Side-chain swaps in a minibinder against a Luteimonas NlpE N-terminal domain protein

The target was a copper resistance protein NlpE N-terminal domain-containing protein from Luteimonas, possibly represented here by a single domain.

Target sequence: MAFPRVAVLPTSCLLLAACGWTAPQPVGEGERMAWQGLQACADCAGIETELVLERMDGTRSFRLTETYLTDLGATPFVDSGGWRVDASLIRLEGEGGSERAYAVLDDGRLQSRDAGGGALPGGGHVLQPIPADEP

The binder had 70 residues and met the target with two helices.

Starting binder sequence: QSPIEELIESIAQSIEQIKELFQRFKKEMNSPDGDSPERVKFIAQLLIRFFRRFVDLIFELIIELIEELQ

The target site combined strand residues, including E66, Y68, F77 and R100, with loop residues, including A40 to C44, T70 to P76, and P121. All structures and binding outcomes were predicted from models of the complex, and none was measured. Each design was made from the best one so far, called the reference, and compared with it.

Design 1 carried R39K in helix 2, where the arginine had rested against target F77. The modelled interaction got stronger, and this design became the reference. The lysine only grazed F77, but elsewhere binder A12 met target P121, binder F42 met target Y68, and binder K27 hydrogen-bonded to the backbone of target V78. The smaller side chain may have let the helices settle more closely.

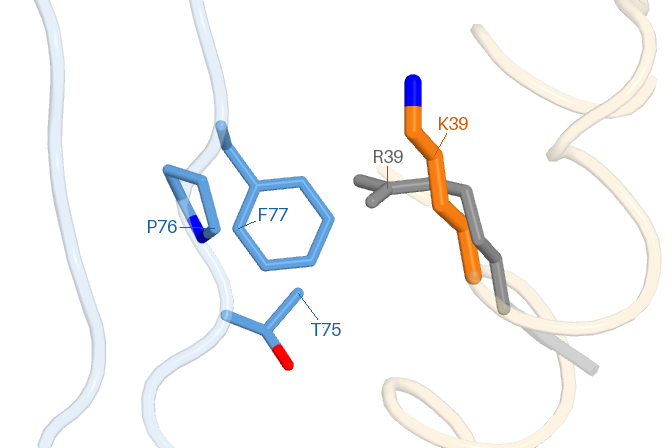
R39K beside target T75, P76 and F77, with the old side chain in gray, the new one in orange and target residues in blue. In every panel, a dashed line is a polar contact in that particular model; a bond that most other predictions lack is treated as absent in the text.

Design 2 introduced F50L in helix 2. The phenylalanine had packed against target C41, A42, D43 and Y68. Computed binding fell sharply, and the model could not place the binder reliably. Leucine is also hydrophobic, but it probably lacked the broad, flat surface needed to bridge the loop and the tyrosine.

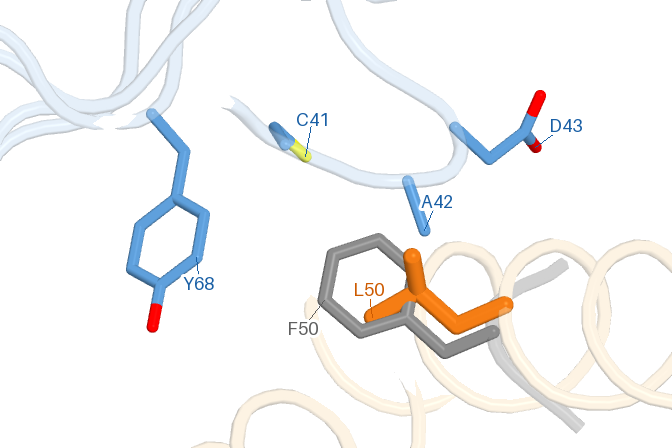
F50L with target C41, A42, D43 and Y68.

Design 3 made the swap Q23I at a helix 1 position with no lasting target contact. It was predicted to be harmless but no improvement, so the reference stayed. The isoleucine did not engage the target either, which probably explains the indifference.

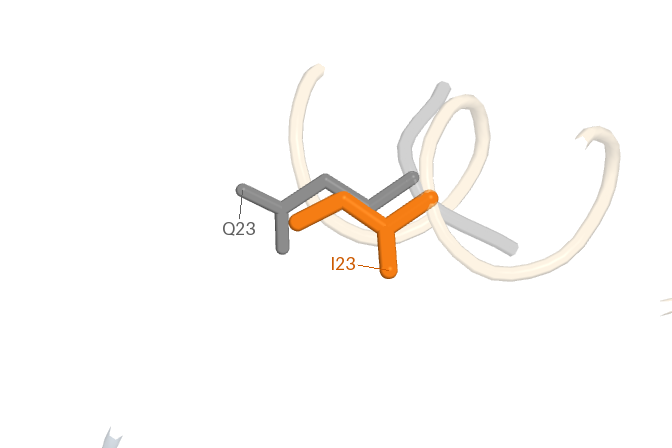
Q23I, with no target residue near enough to be shown.

Design 4 reversed a charge in helix 1 with E16R. The glutamate had made no consistent contact with the target. Computed binding was essentially unchanged, and the swap was not kept. The arginine lay against target L120 and hydrogen-bonded to the backbone of P121, while binder R24 stopped packing against target Y68. The gain and loss may have cancelled.

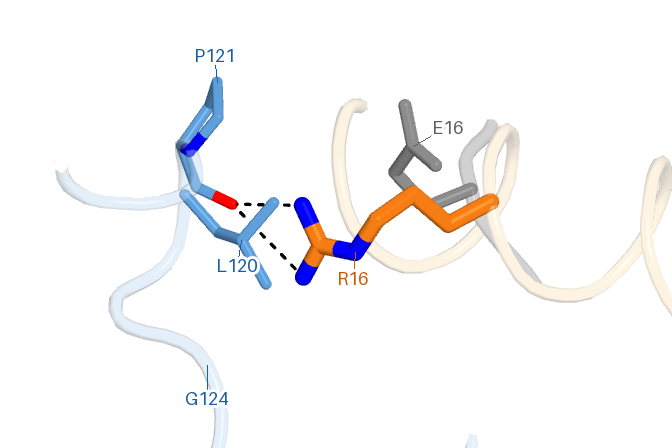
E16R near target L120, P121 and G124.

Design 5 tested A44E in helix 2, where the alanine had not engaged the target. The swap was predicted to impair binding and was dropped. The glutamate also stayed clear of the target, and binder K39 even gained a hydrogen bond to the backbone of target P76, so the contacts did not explain the decline.

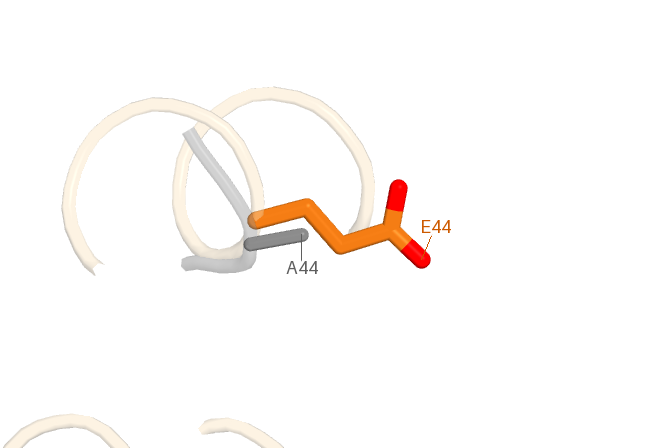
A44E, with no target residue within drawing range.

Design 6 shortened a helix 1 side chain with E20D. The glutamate had formed a salt bridge with target R100 while lying near the like-charged target E66. The modelled interaction got weaker. Aspartate held no stable target contact, suggesting that the same charge on a side chain one carbon shorter could not reach R100.

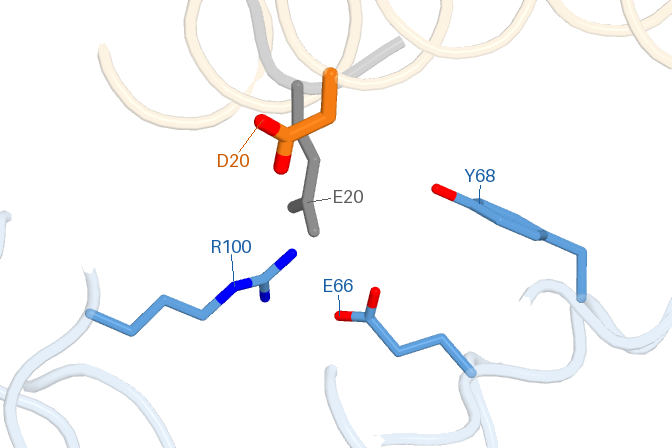
E20D with target E66, Y68 and R100.

Design 7 carried R24Q in helix 1. The arginine had formed a salt bridge with target E66, hydrogen-bonded to Y68 and packed against Y68 and F77, despite sitting near the positive target R100. This swap was predicted to be very harmful. Glutamine kept only the F77 contact. Binder F42 also lost target Y68, although binder Q17 and L46 picked up target I47 and T70, respectively. Losing the polar links to the strand residues was the likely cost.

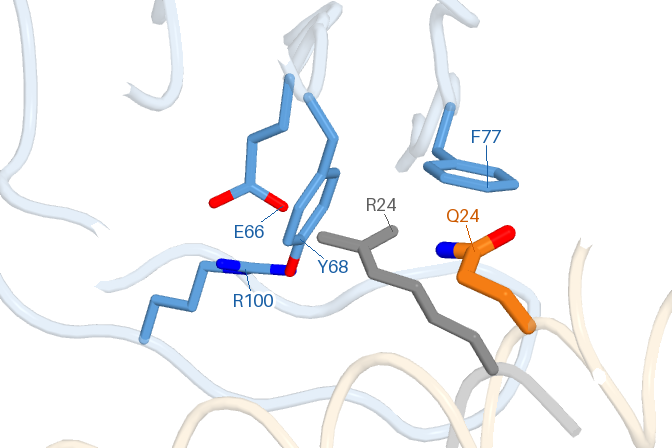
R24Q among target E66, Y68, F77 and R100.

Design 8 combined E20D+L46I. Binder E20 had paired with target R100, and L46, in helix 2, had leaned on target Y68. Computed binding went down steeply. The aspartate again made no stable contact, whereas the isoleucine touched target Y68 and T70, and binder K39 reached target T75. Because the drop exceeded that for E20D alone, L46I probably added a penalty. The contacts did not show why, though isoleucine's branch near the backbone suits a helix less well.

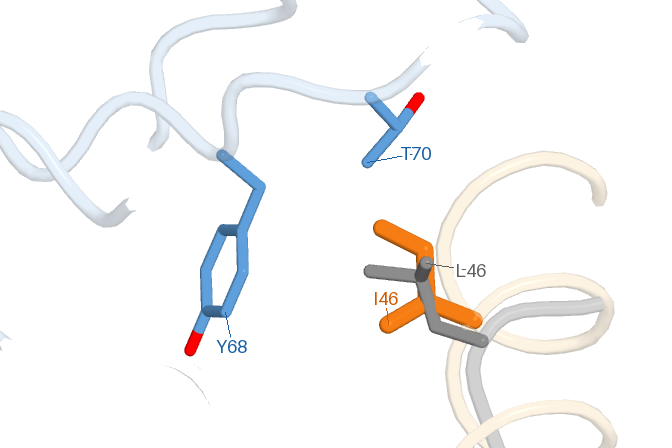
L46I beside target Y68 and T70.

Design 9 placed Q13F+Q17L in helix 1. Binder Q13 had only brushed target A40, while Q17 had hydrogen-bonded to the backbone of target A40 and A42 and packed against C41. The pair was predicted to impair binding severely, and no dependable complex emerged. Leucine cannot reproduce glutamine's side-chain hydrogen bonds, a plausible cause, but the bulky phenylalanine could also have contributed.

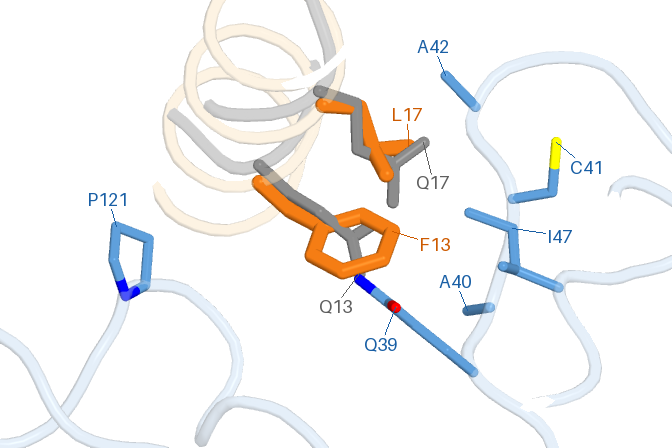
Q13F+Q17L laid onto the reference pose, with target Q39, A40, C41, A42, I47 and P121.

Design 10 altered both helices with L21W+F50N. Binder L21 had rested on target Y68, and F50 had spanned that tyrosine and the target loop from C41 to D43. The modelled interaction got much weaker, leaving the binder's position uncertain. Tryptophan may have crowded Y68, and the small, polar asparagine may have left the loop uncovered. The two effects could not be separated.

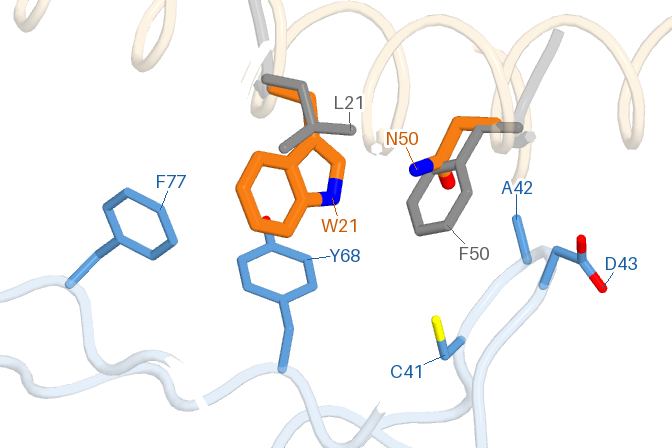
L21W+F50N superimposed on the reference pose, with target C41, A42, D43, Y68 and F77.

Design 11 carried R24Y+Q45I. Binder R24 had engaged target E66, Y68 and F77 close to R100, and Q45, in helix 2, had packed against target L72. Computed binding went up, and this design became the reference, retaining R39K. The tyrosine hydrogen-bonded to E66 and packed against F77, while the isoleucine just skimmed L72. Binder Q13 gained a hydrogen bond to the backbone of target A42, and binder Q17 met target I47. Target Y68 gained a hydrogen bond from binder E20 but lost its packing with binder F42 and L46. Unlike glutamine, tyrosine kept a link to E66, and unlike arginine, it put no positive charge beside R100. That could explain the gain, but neither swap was tested alone.

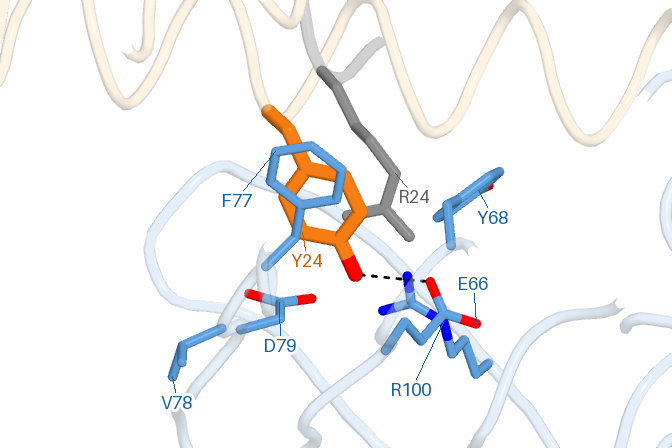
R24Y with target E66, Y68, F77, V78, D79 and R100.

Design 12 introduced F50H. In the new reference, the phenylalanine had covered target C41 to C44 as well as Y68. The swap was predicted to be strongly harmful. Histidine touched only D43, while binder Q13 lost target A40 and A42, and binder L21 lost target F77. A smaller, more polar ring apparently could not fill the space, pointing, as leucine had, to a need for a large hydrophobic face.

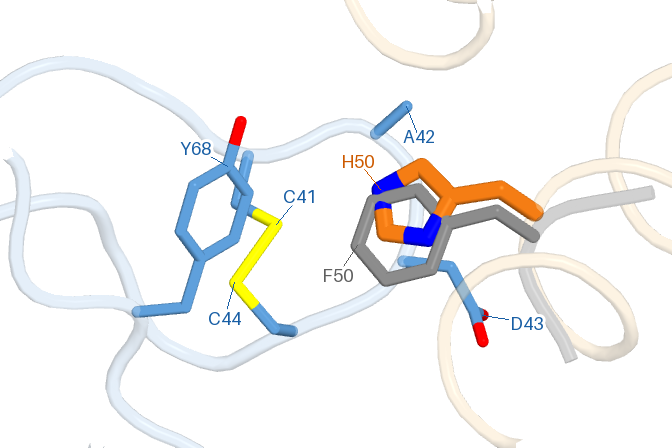
F50H with target C41, A42, D43, C44 and Y68.

Design 13 paired I8T+I43L. Binder I8, in helix 1, had lain away from the target, and I43, in helix 2, had packed against target F77. The modelled interaction held about level, and neither swap was carried forward. The threonine remained out of contact, the leucine still met F77, and binder Q13 added a hydrogen bond to the backbone of target A40. Either aliphatic side chain seemed adequate at position 43.

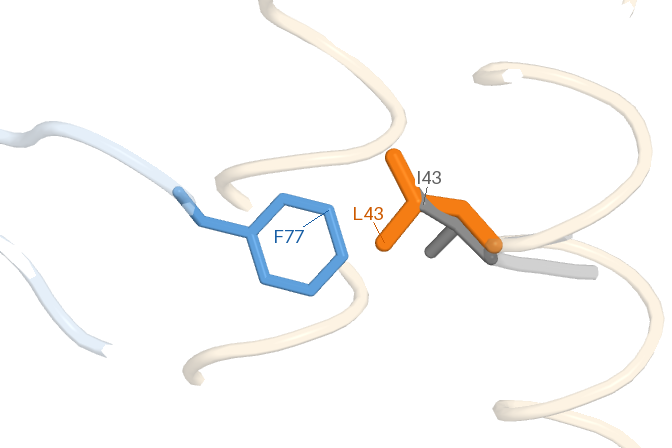
I43L next to target F77.

Design 14 made the swap I45G, removing a side chain that had only lightly touched target L72. Computed binding dropped heavily, with no trustworthy placement of the binder. So slight a contact hardly accounted for this. Glycine's flexibility may instead have destabilized helix 2 among the interface residues F42, L46 and R49.

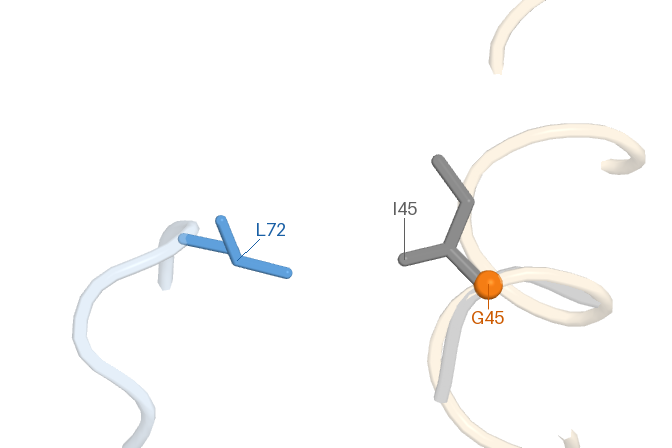
I45G laid onto the reference pose, beside target L72.

Design 15 combined A12V+F50H. Binder A12, in helix 1, had sat at the fringe of target P121, and F50 had covered target C41 to C44 and Y68. The modelled interaction became far weaker, and the complex was not convincingly resolved. F50H alone had already caused a large predicted loss, so the valine evidently offered no rescue, and its own effect remained unknown.

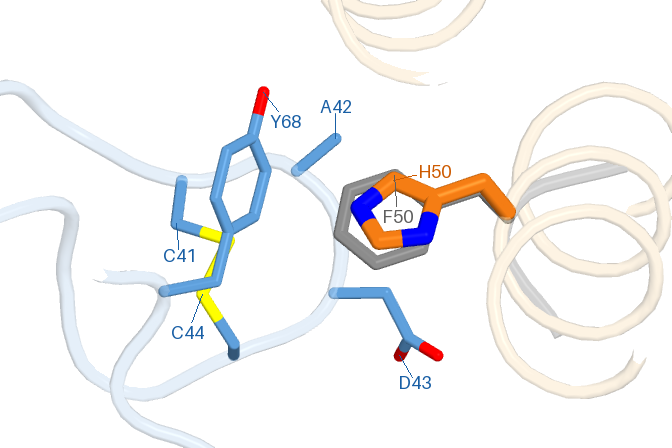
F50H superimposed on the reference pose, with target C41, A42, D43, C44 and Y68.

Design 16 carried Q17V+L46G. Binder Q17 had hydrogen-bonded to the backbone of target A40 and A42 and touched C41 and I47, while L46 had packed against target T70 and F77. The combination was predicted to impair binding greatly, and the model gave no reliable arrangement. Valine cannot make those hydrogen bonds, and glycine both removes packing surface and loosens a helix. Either or both could have been responsible.

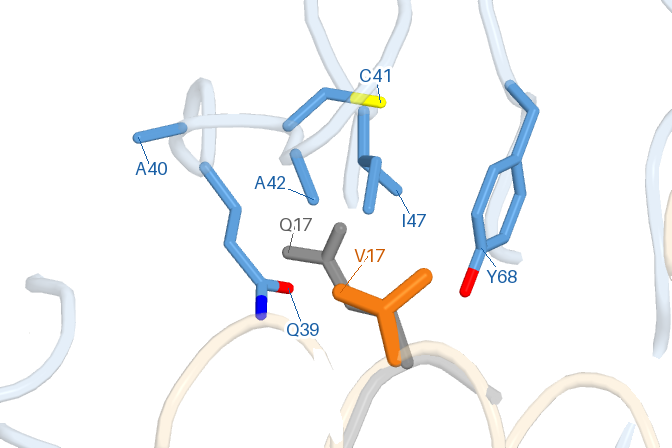
Q17V+L46G laid onto the reference pose, with target Q39, A40, C41, A42, I47 and Y68.

The best binder overall was design 11, which differed from the start by R24Y+R39K+Q45I. Its computed binding was far stronger than that of the starting design, and its interface was modelled with confidence.

Final binder sequence: QSPIEELIESIAQSIEQIKELFQYFKKEMNSPDGDSPEKVKFIAILLIRFFRRFVDLIFELIIELIEELQ

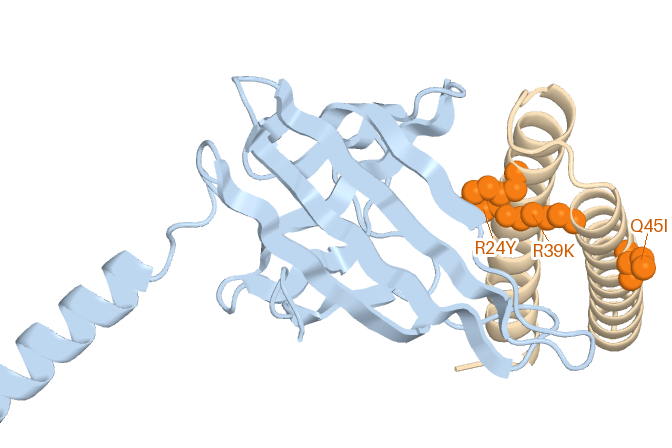
The final complex, with the target in pale blue, the binder in pale orange and the side chains that differ from the start as orange spheres.

On helix 1, the predictions favored polar side chains with enough reach. Glutamate at binder position 20 reached target R100 where aspartate did not. Position 24 did best with a side chain that touched both target E66 and F77, as arginine and tyrosine did. Glutamines at 13 and 17 hydrogen-bonded to the backbone of the target's A40 to A42 loop, although their hydrophobic replacements were tested only in pairs.

On helix 2, the predictions favored phenylalanine at binder position 50, against target Y68 and the C41 to C44 loop, and lysine over arginine at 39. Binder F42, L46 and isoleucine or leucine at 43 joined L21 of helix 1 in a hydrophobic cluster around target F77. Binder R49 and R53, never varied, met target D71 and D43, respectively. Swaps at 8, 16 and 23 appeared to be tolerated without benefit. The changes to avoid, on these predictions, were a smaller or more polar residue at 50, aspartate at 20, glutamine at 24, glutamate at 44, glycine at 45 and, less certainly, replacing Q17 or L46.